# A minibinder against a bacterial AMMECR1 domain-containing protein

## The starting interface

The target is a bacterial AMMECR1 domain-containing protein, or one domain of it: MTDDRELTLEEKKELLELARATVENAVKGLAEKKPQSKLAGLAFKRGAFVTLNRNGRLRGCIGNFVSEDSLLETVKDMAISAAQRDPRFPPVAPYELDDLEFEISVLSPLKETGDPLQIEVGKHGIFLVSPMGRGVLLPQVATEYGWDREEFLDQTCFKAGLPKGAWKEPQTRIFIFSAQVFGEKDLGE

The starting design is a 64-residue minibinder: MRELKPDEAEVAFINEDGSVEVEIIPLSELREAVERLEEEGKKYMVEMQNPEYGKILLPGGNFR

In silico complex, binder last:
Amino acid sequence: MTDDRELTLEEKKELLELARATVENAVKGLAEKKPQSKLAGLAFKRGAFVTLNRNGRLRGCIGNFVSEDSLLETVKDMAISAAQRDPRFPPVAPYELDDLEFEISVLSPLKETGDPLQIEVGKHGIFLVSPMGRGVLLPQVATEYGWDREEFLDQTCFKAGLPKGAWKEPQTRIFIFSAQVFGEKDLGE
Amino acid sequence: MRELKPDEAEVAFINEDGSVEVEIIPLSELREAVERLEEEGKKYMVEMQNPEYGKILLPGGNFR
Repeated sequence: MTDDRELTLEEKKELLELARATVENAVKGLAEKKPQSKLAGLAFKRGAFVTLNRNGRLRGCIGNFVSEDSLLETVKDMAISAAQRDPRFPPVAPYELDDLEFEISVLSPLKETGDPLQIEVGKHGIFLVSPMGRGVLLPQVATEYGWDREEFLDQTCFKAGLPKGAWKEPQTRIFIFSAQVFGEKDLGE
Repeated sequence: MRELKPDEAEVAFINEDGSVEVEIIPLSELREAVERLEEEGKKYMVEMQNPEYGKILLPGGNFR
């Protein structure tokens, strides 16, 4: 069973500290250490995004939607990827480290819904799966474009390579998820 | 969409009318494609296969 409770403040702080330490070690050429924690919320399998901002601008952002690893491991891996493997940016250099601001998005487990009315625009992302394709849209996409629920579903179908209204077909499975977003700026130092 | 090959990326972007469009391109073309989308002010999301982590996402434009 997946745990979809909110992370505690201590758990959020530990993830941010892990992400920063991981990136600093990688940029400085230091050995990577296997992360360990006694905090229960960090042991569950969760998708996550690590976002690096520098001087108010995006410096890197990579995440996975579903992870086979613990949240702790996922954040470590996504932090490395955001800093060194985001193809939109060169790898983070040592002189940039003090300018970085870290933000983490932790995704709830996917929850299958048989009732599209359970989808809350502004809260949920949608993951659609059918034999003909699959696709995902993040919660902020619907809010950014002012989509209502039905348009959000239709656009997720298009993302999945499916026609408008495919979400109404019995073979189409609909999953929802939400995100907890927290950053170093929000939680202090 | 079909499963991505290791040397492919799926680029999804928002058209002027708000609709989502999806294109699969070689990874070698990804940086140039993203630069073009950024120059055009378009929102986009990239999906890639990573041998270690599975499917990964790179949101961009105004998605973040």

All structures and binding effects described here are predicted by computation, not measured.

The binder's fourth strand pairs with the target through a backbone hydrogen bond from Leu57 to target Gly63, laying its side chains on target Phe49, Cys61 and Ile62. Its helix rests against the target's Pro87–Arg88 loop. Its first two strands meet target Tyr145, Trp147 and Lys159, and binder Glu10 and Glu47 form salt bridges with that lysine.

## The helix and the start of the fourth strand

The helix change R31M is predicted to diminish binding. Binder Arg31 hydrogen-bonds to the backbone of target Pro87, which a methionine side chain cannot do. The mutant has no reliable placement on the target, so the cause is uncertain. The start remains the working design.

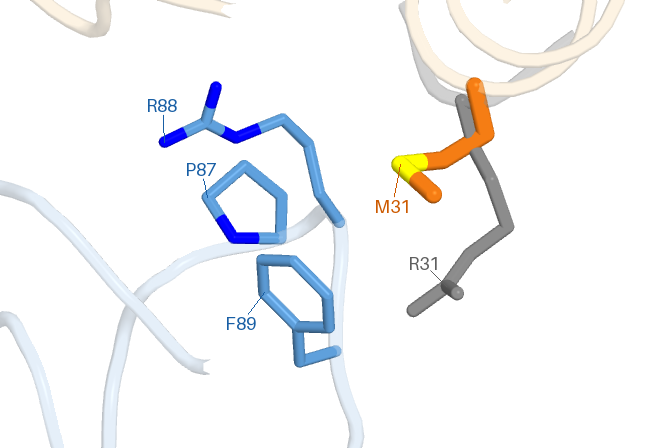
R31M is shown near target Pro87, Arg88 and Phe89, with the old side chain gray, the new one orange and target residues blue. Dashes in these pictures mark polar contacts in a single prediction; only those that persist from model to model count as bonds in the text.

R31Q+E52K is predicted to boost binding and becomes the working design. Binder Gln31 only grazes target Pro87 and Arg88. Loop residue Glu52 has no steady partner, whereas Lys52 forms salt bridges with target Asp69 and Asp77. This charge match plausibly outweighs the loss of binder Arg64's salt bridge to target Glu103, although neither change is tested alone.

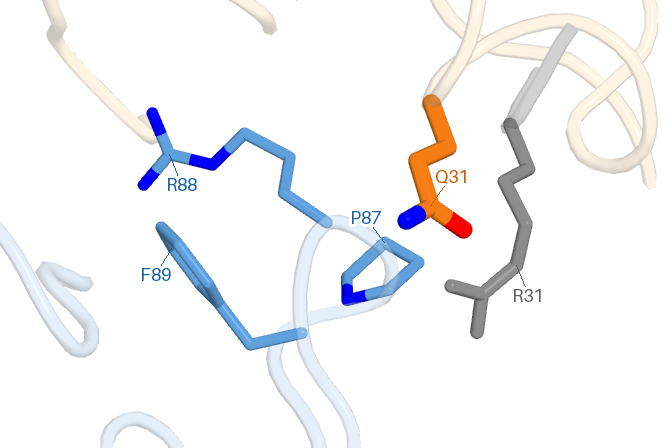
R31Q is shown near target Pro87, Arg88 and Phe89.

Y53R, in the fourth strand, is predicted to diminish binding sharply. Binder Tyr53 hydrogen-bonds to target Asp69 and Asp77 and lies against Met78; the mutant cannot be placed with confidence. Arginine complements the local charge, so the aromatic ring's fit probably matters more here.

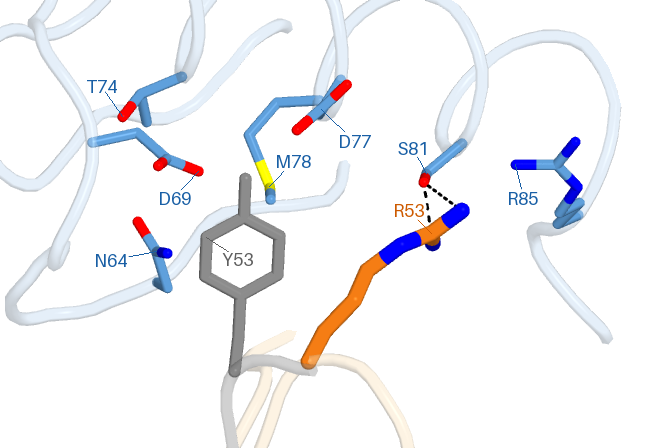
Y53R is shown among target Asp69, Asp77 and Met78.

## The central patch and its flanks

A large predicted drop in binding follows I14A+P59I. Binder Ile14, in the first strand, rests on target Tyr145 and Trp147. Binder Pro59, in the fourth, nestles against target Phe49, Cys61 and Leu138, with a backbone hydrogen bond to Arg88. No dependable complex emerges, and either the smaller alanine or the lost proline ring could be responsible.

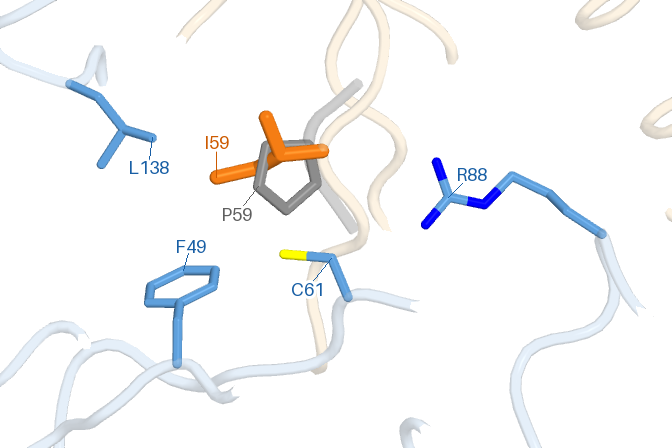
P59I is shown with target Phe49, Cys61, Arg88 and Leu138.

P59Y is predicted to diminish binding greatly. Tyrosine gains a hydrogen bond to target Gln140 but leaves Phe49. Binder Ile56 also loses target Ile62, and binder Leu58 loses its backbone bond to target Arg88, suggesting that the larger ring unseats the strand.

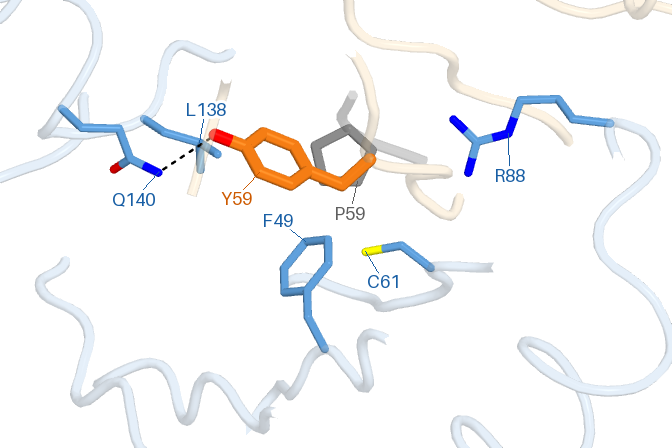
P59Y is shown with target Phe49, Cys61, Leu138 and Gln140.

With E10D+L27M+L30Y, predicted binding falls steeply and the binder's position becomes uncertain. Aspartate shortens the first-strand side chain that reaches target Lys159, while tyrosine adds bulk where binder Leu30 meets target Pro87 and Arg88. Leu27, also in the binder's helix, has no steady contact. The effects cannot be separated.

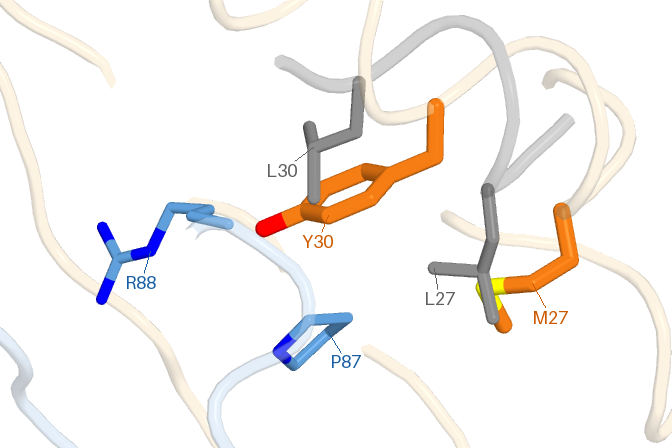
L30Y and L27M are shown with target Pro87 and Arg88.

L57I+P59E is predicted to diminish binding severely, leaving no trustworthy bound model. Binder Leu57 normally lies on target Phe49 and Phe65. Putting a charge in the adjoining hydrophobic site of binder Pro59 is probably costly, though this pair does not isolate that change.

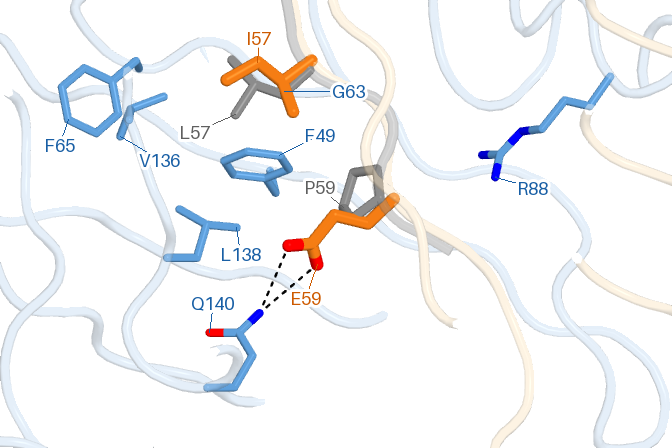
L57I+P59E is shown with target Phe49, Gly63, Phe65 and Leu138.

For L57I+P59Y, the prediction is again much weaker binding. Both new residues keep their predecessors' contacts, but target Arg88 loses its packing with binder Leu30 and its hydrogen bond to the backbone of binder Leu58. Target Phe49 stays in contact with Tyr59 here, so losing that contact cannot be the general explanation for the tyrosine mutants.

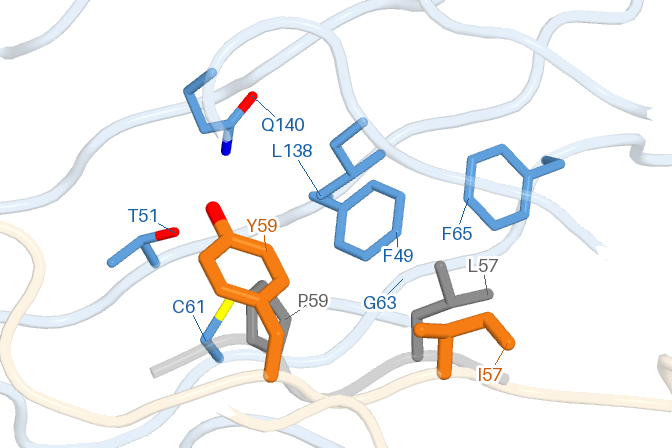
L57I+P59Y is shown with target Phe49, Cys61, Phe65 and Leu138.

L27R+M45I is predicted to diminish binding. Binder position 27 still has no steady partner. In the third strand, Met45 spans target Val136 and Leu138, whereas Ile45 reaches only Leu138. Binder Ile14 and Leu30 also lose target Trp147 and Arg88, respectively. The thinner packing may outweigh binder Arg64's restored salt bridge to target Glu103.

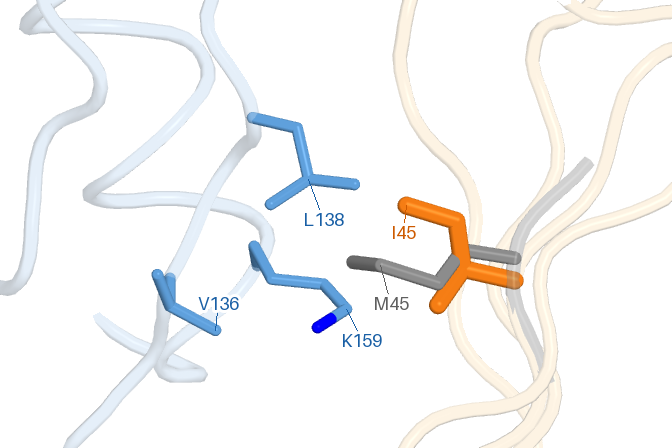
M45I is shown with target Val136, Leu138 and Lys159.

Binding is predicted to diminish markedly with M1Q+I56Y. At the binder's N-terminus, Met1 brushes the target around Met132 and Lys159, while Gln1 brushes only Met132. In the fourth strand, Tyr56 keeps target Ile62, adds Met78 and hydrogen-bonds to Ser81. These contacts do not explain so large a loss.

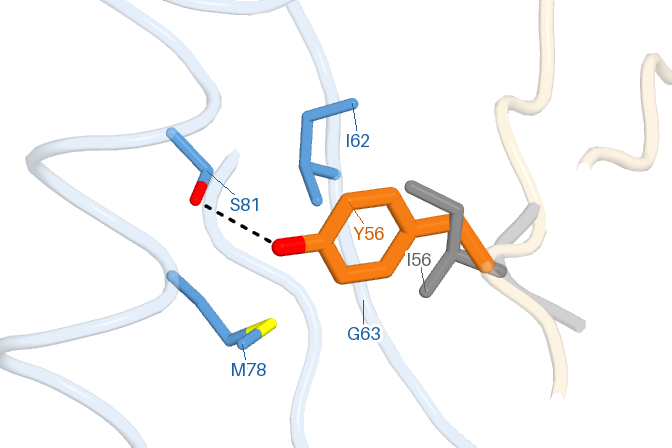
I56Y is shown with target Ile62, Met78 and Ser81.

L30S+L58F+R64A brings a large predicted loss of binding and no reliable docking. Binder Leu30 and Leu58 both lie against target Pro87 and Arg88, and the binder's terminal Arg64 hydrogen-bonds to target Asn53. Shrinking one leucine and enlarging the other may spoil the fit, while alanine gives up arginine's polar reach.

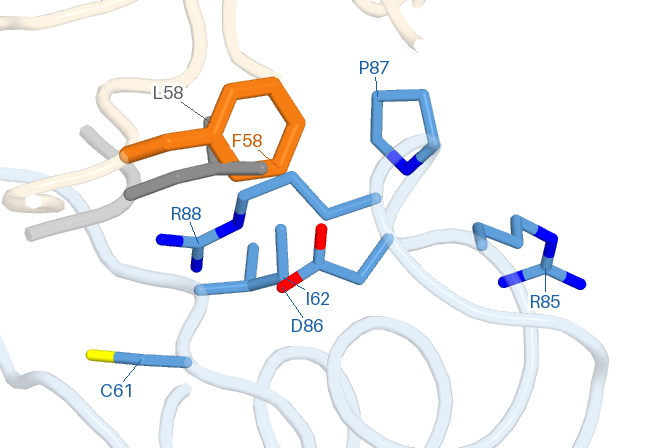
L58F is shown with target Ile62, Pro87 and Arg88.

L30K+L57R is predicted to diminish binding strongly, and the bound arrangement is unresolved. Both changes put positive charge where a leucine packs. Lysine may be repelled by target Arg88, and arginine probably suits target Phe49 and Phe65 poorly.

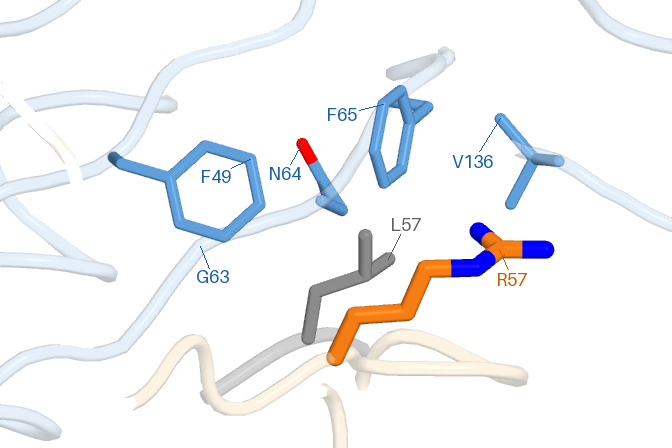
L57R is shown with target Phe49, Gly63 and Phe65.

## The binder's loops and the length of the fourth strand

F63Y, in the C-terminal loop, leaves predicted binding about the same and is not kept. The ring moves from target Leu138 to Gln140 and Val141, and binder Arg64 regains its salt bridge with target Glu103. Either aromatic residue appears acceptable.

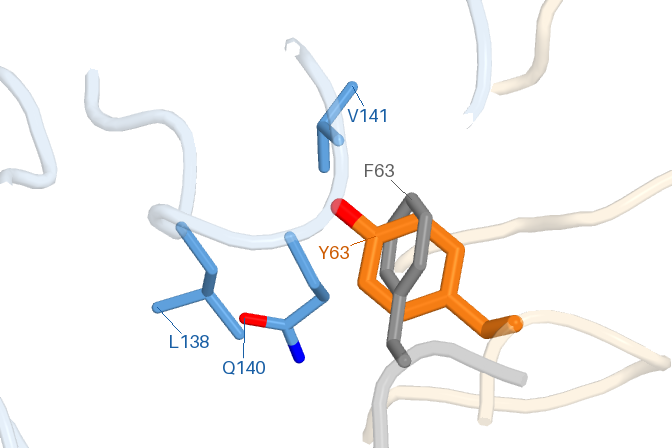
F63Y is shown with target Leu138, Gln140 and Val141.

L57I alone has little predicted effect on binding, and the working design keeps leucine. Isoleucine retains target Phe49 and the backbone bond to Gly63 but loses Phe65. Binder Val20 loses target Trp147, and the same target Arg88 contacts disappear as in L57I+P59Y. Those losses thus seem tolerable, which points to position 59 in both earlier L57I pairs.

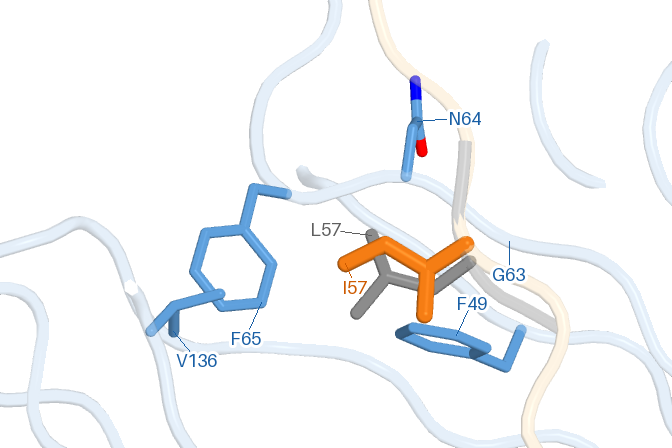
L57I is shown with target Phe49, Gly63 and Phe65.

K55I is predicted to boost binding greatly and joins the working design. Binder Lys55 only skims target Asn64, and Ile55 only skims Asn64 and Arg134, so direct contacts do not explain the gain. Beta-branched isoleucine may stabilize the fourth strand, or removing a positive charge near target Arg134 may help.

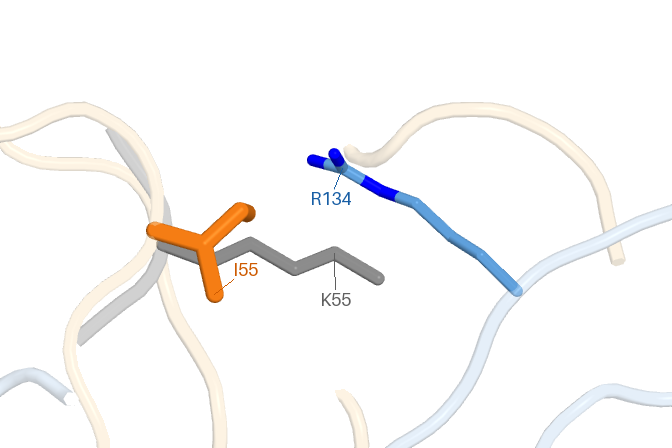
K55I is shown with target Arg134.

On this background, P59Y is predicted to diminish binding sharply. Tyrosine trades target Phe49 for Leu138 and Gln140, and binder Glu47 gains a salt bridge to target Arg134. However, binder Tyr53 and Leu58 lose hydrogen bonds to target Asp69 and Arg88, and binder Ile56 leaves target Ile62. Every replacement tried is consistent with a need for proline's compact, rigid shape.

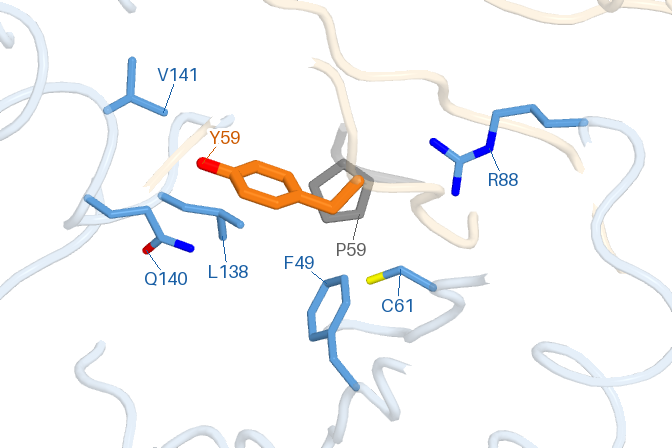
P59Y is shown with target Phe49, Cys61, Leu138 and Gln140.

Q31R+K43W+N50D is predicted to boost binding and is carried forward. The restored binder Arg31 rests against target Arg88, as binder Leu30 does once more. At loop position 43, tryptophan gives up lysine's salt bridge with target Glu144 to cover Leu137, Val141 and Tyr145, and its backbone hydrogen-bonds to that tyrosine. Binder Asp50, in the third strand, lightly touches target Ser81, where asparagine has no steady contact. Burying the tryptophan is a plausible benefit, but no mutant isolates it.

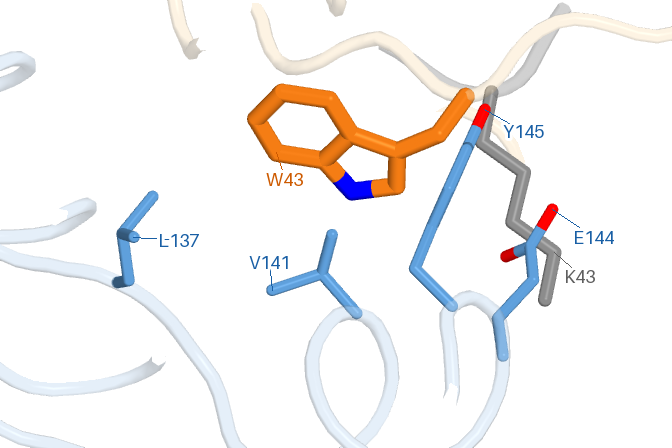
K43W is shown with target Leu137, Val141, Glu144 and Tyr145.

## The whole interface

The best design differs from the start by K43W+N50D+E52K+K55I: MRELKPDEAEVAFINEDGSVEVEIIPLSELREAVERLEEEGKWYMVEMQDPKYGIILLPGGNFR

It is predicted to bind far better than the start, and its interface is modelled with confidence.

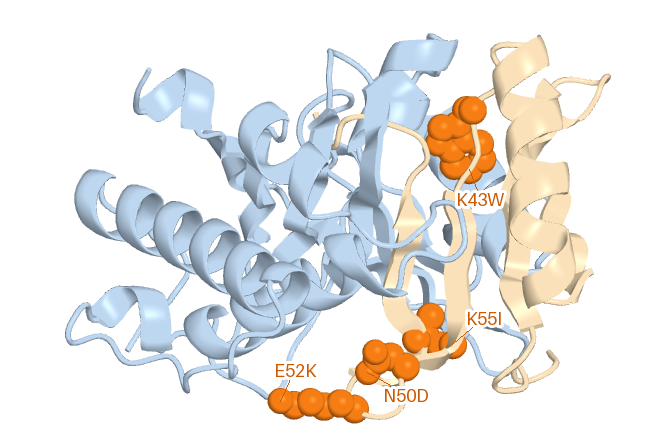
The final complex shows the target in pale blue and the binder in pale orange, with side chains that differ from the start as orange spheres.

The predictions favor a binder strand paired with target Gly63 and closely fitted to the hydrophobic surface around target Phe49, Cys61 and Ile62. That strand does best with tyrosine at 53, isoleucine at 55, leucine or isoleucine at 57 and proline at 59. Support for binder Ile56 and Leu58 comes only from combined changes.

Around this core, and also on the evidence of combined changes, the favored binder has Leu30 on the target's Pro87–Arg88 loop, Glu10 at target Lys159 and Lys52 facing target Asp69, Glu73 and Asp77. Binder Ile14, Trp43 and Met45 cover hydrophobic target residues from Val136 to Trp147. Single changes favor arginine over methionine at binder position 31 and allow phenylalanine or tyrosine at 63.

The predictions argue against replacing binder Pro59, exchanging Tyr53 for arginine or putting charges in place of the interface leucines. They also caution against larger rings at binder positions 56 and 58, where added contacts need not mean better predicted binding.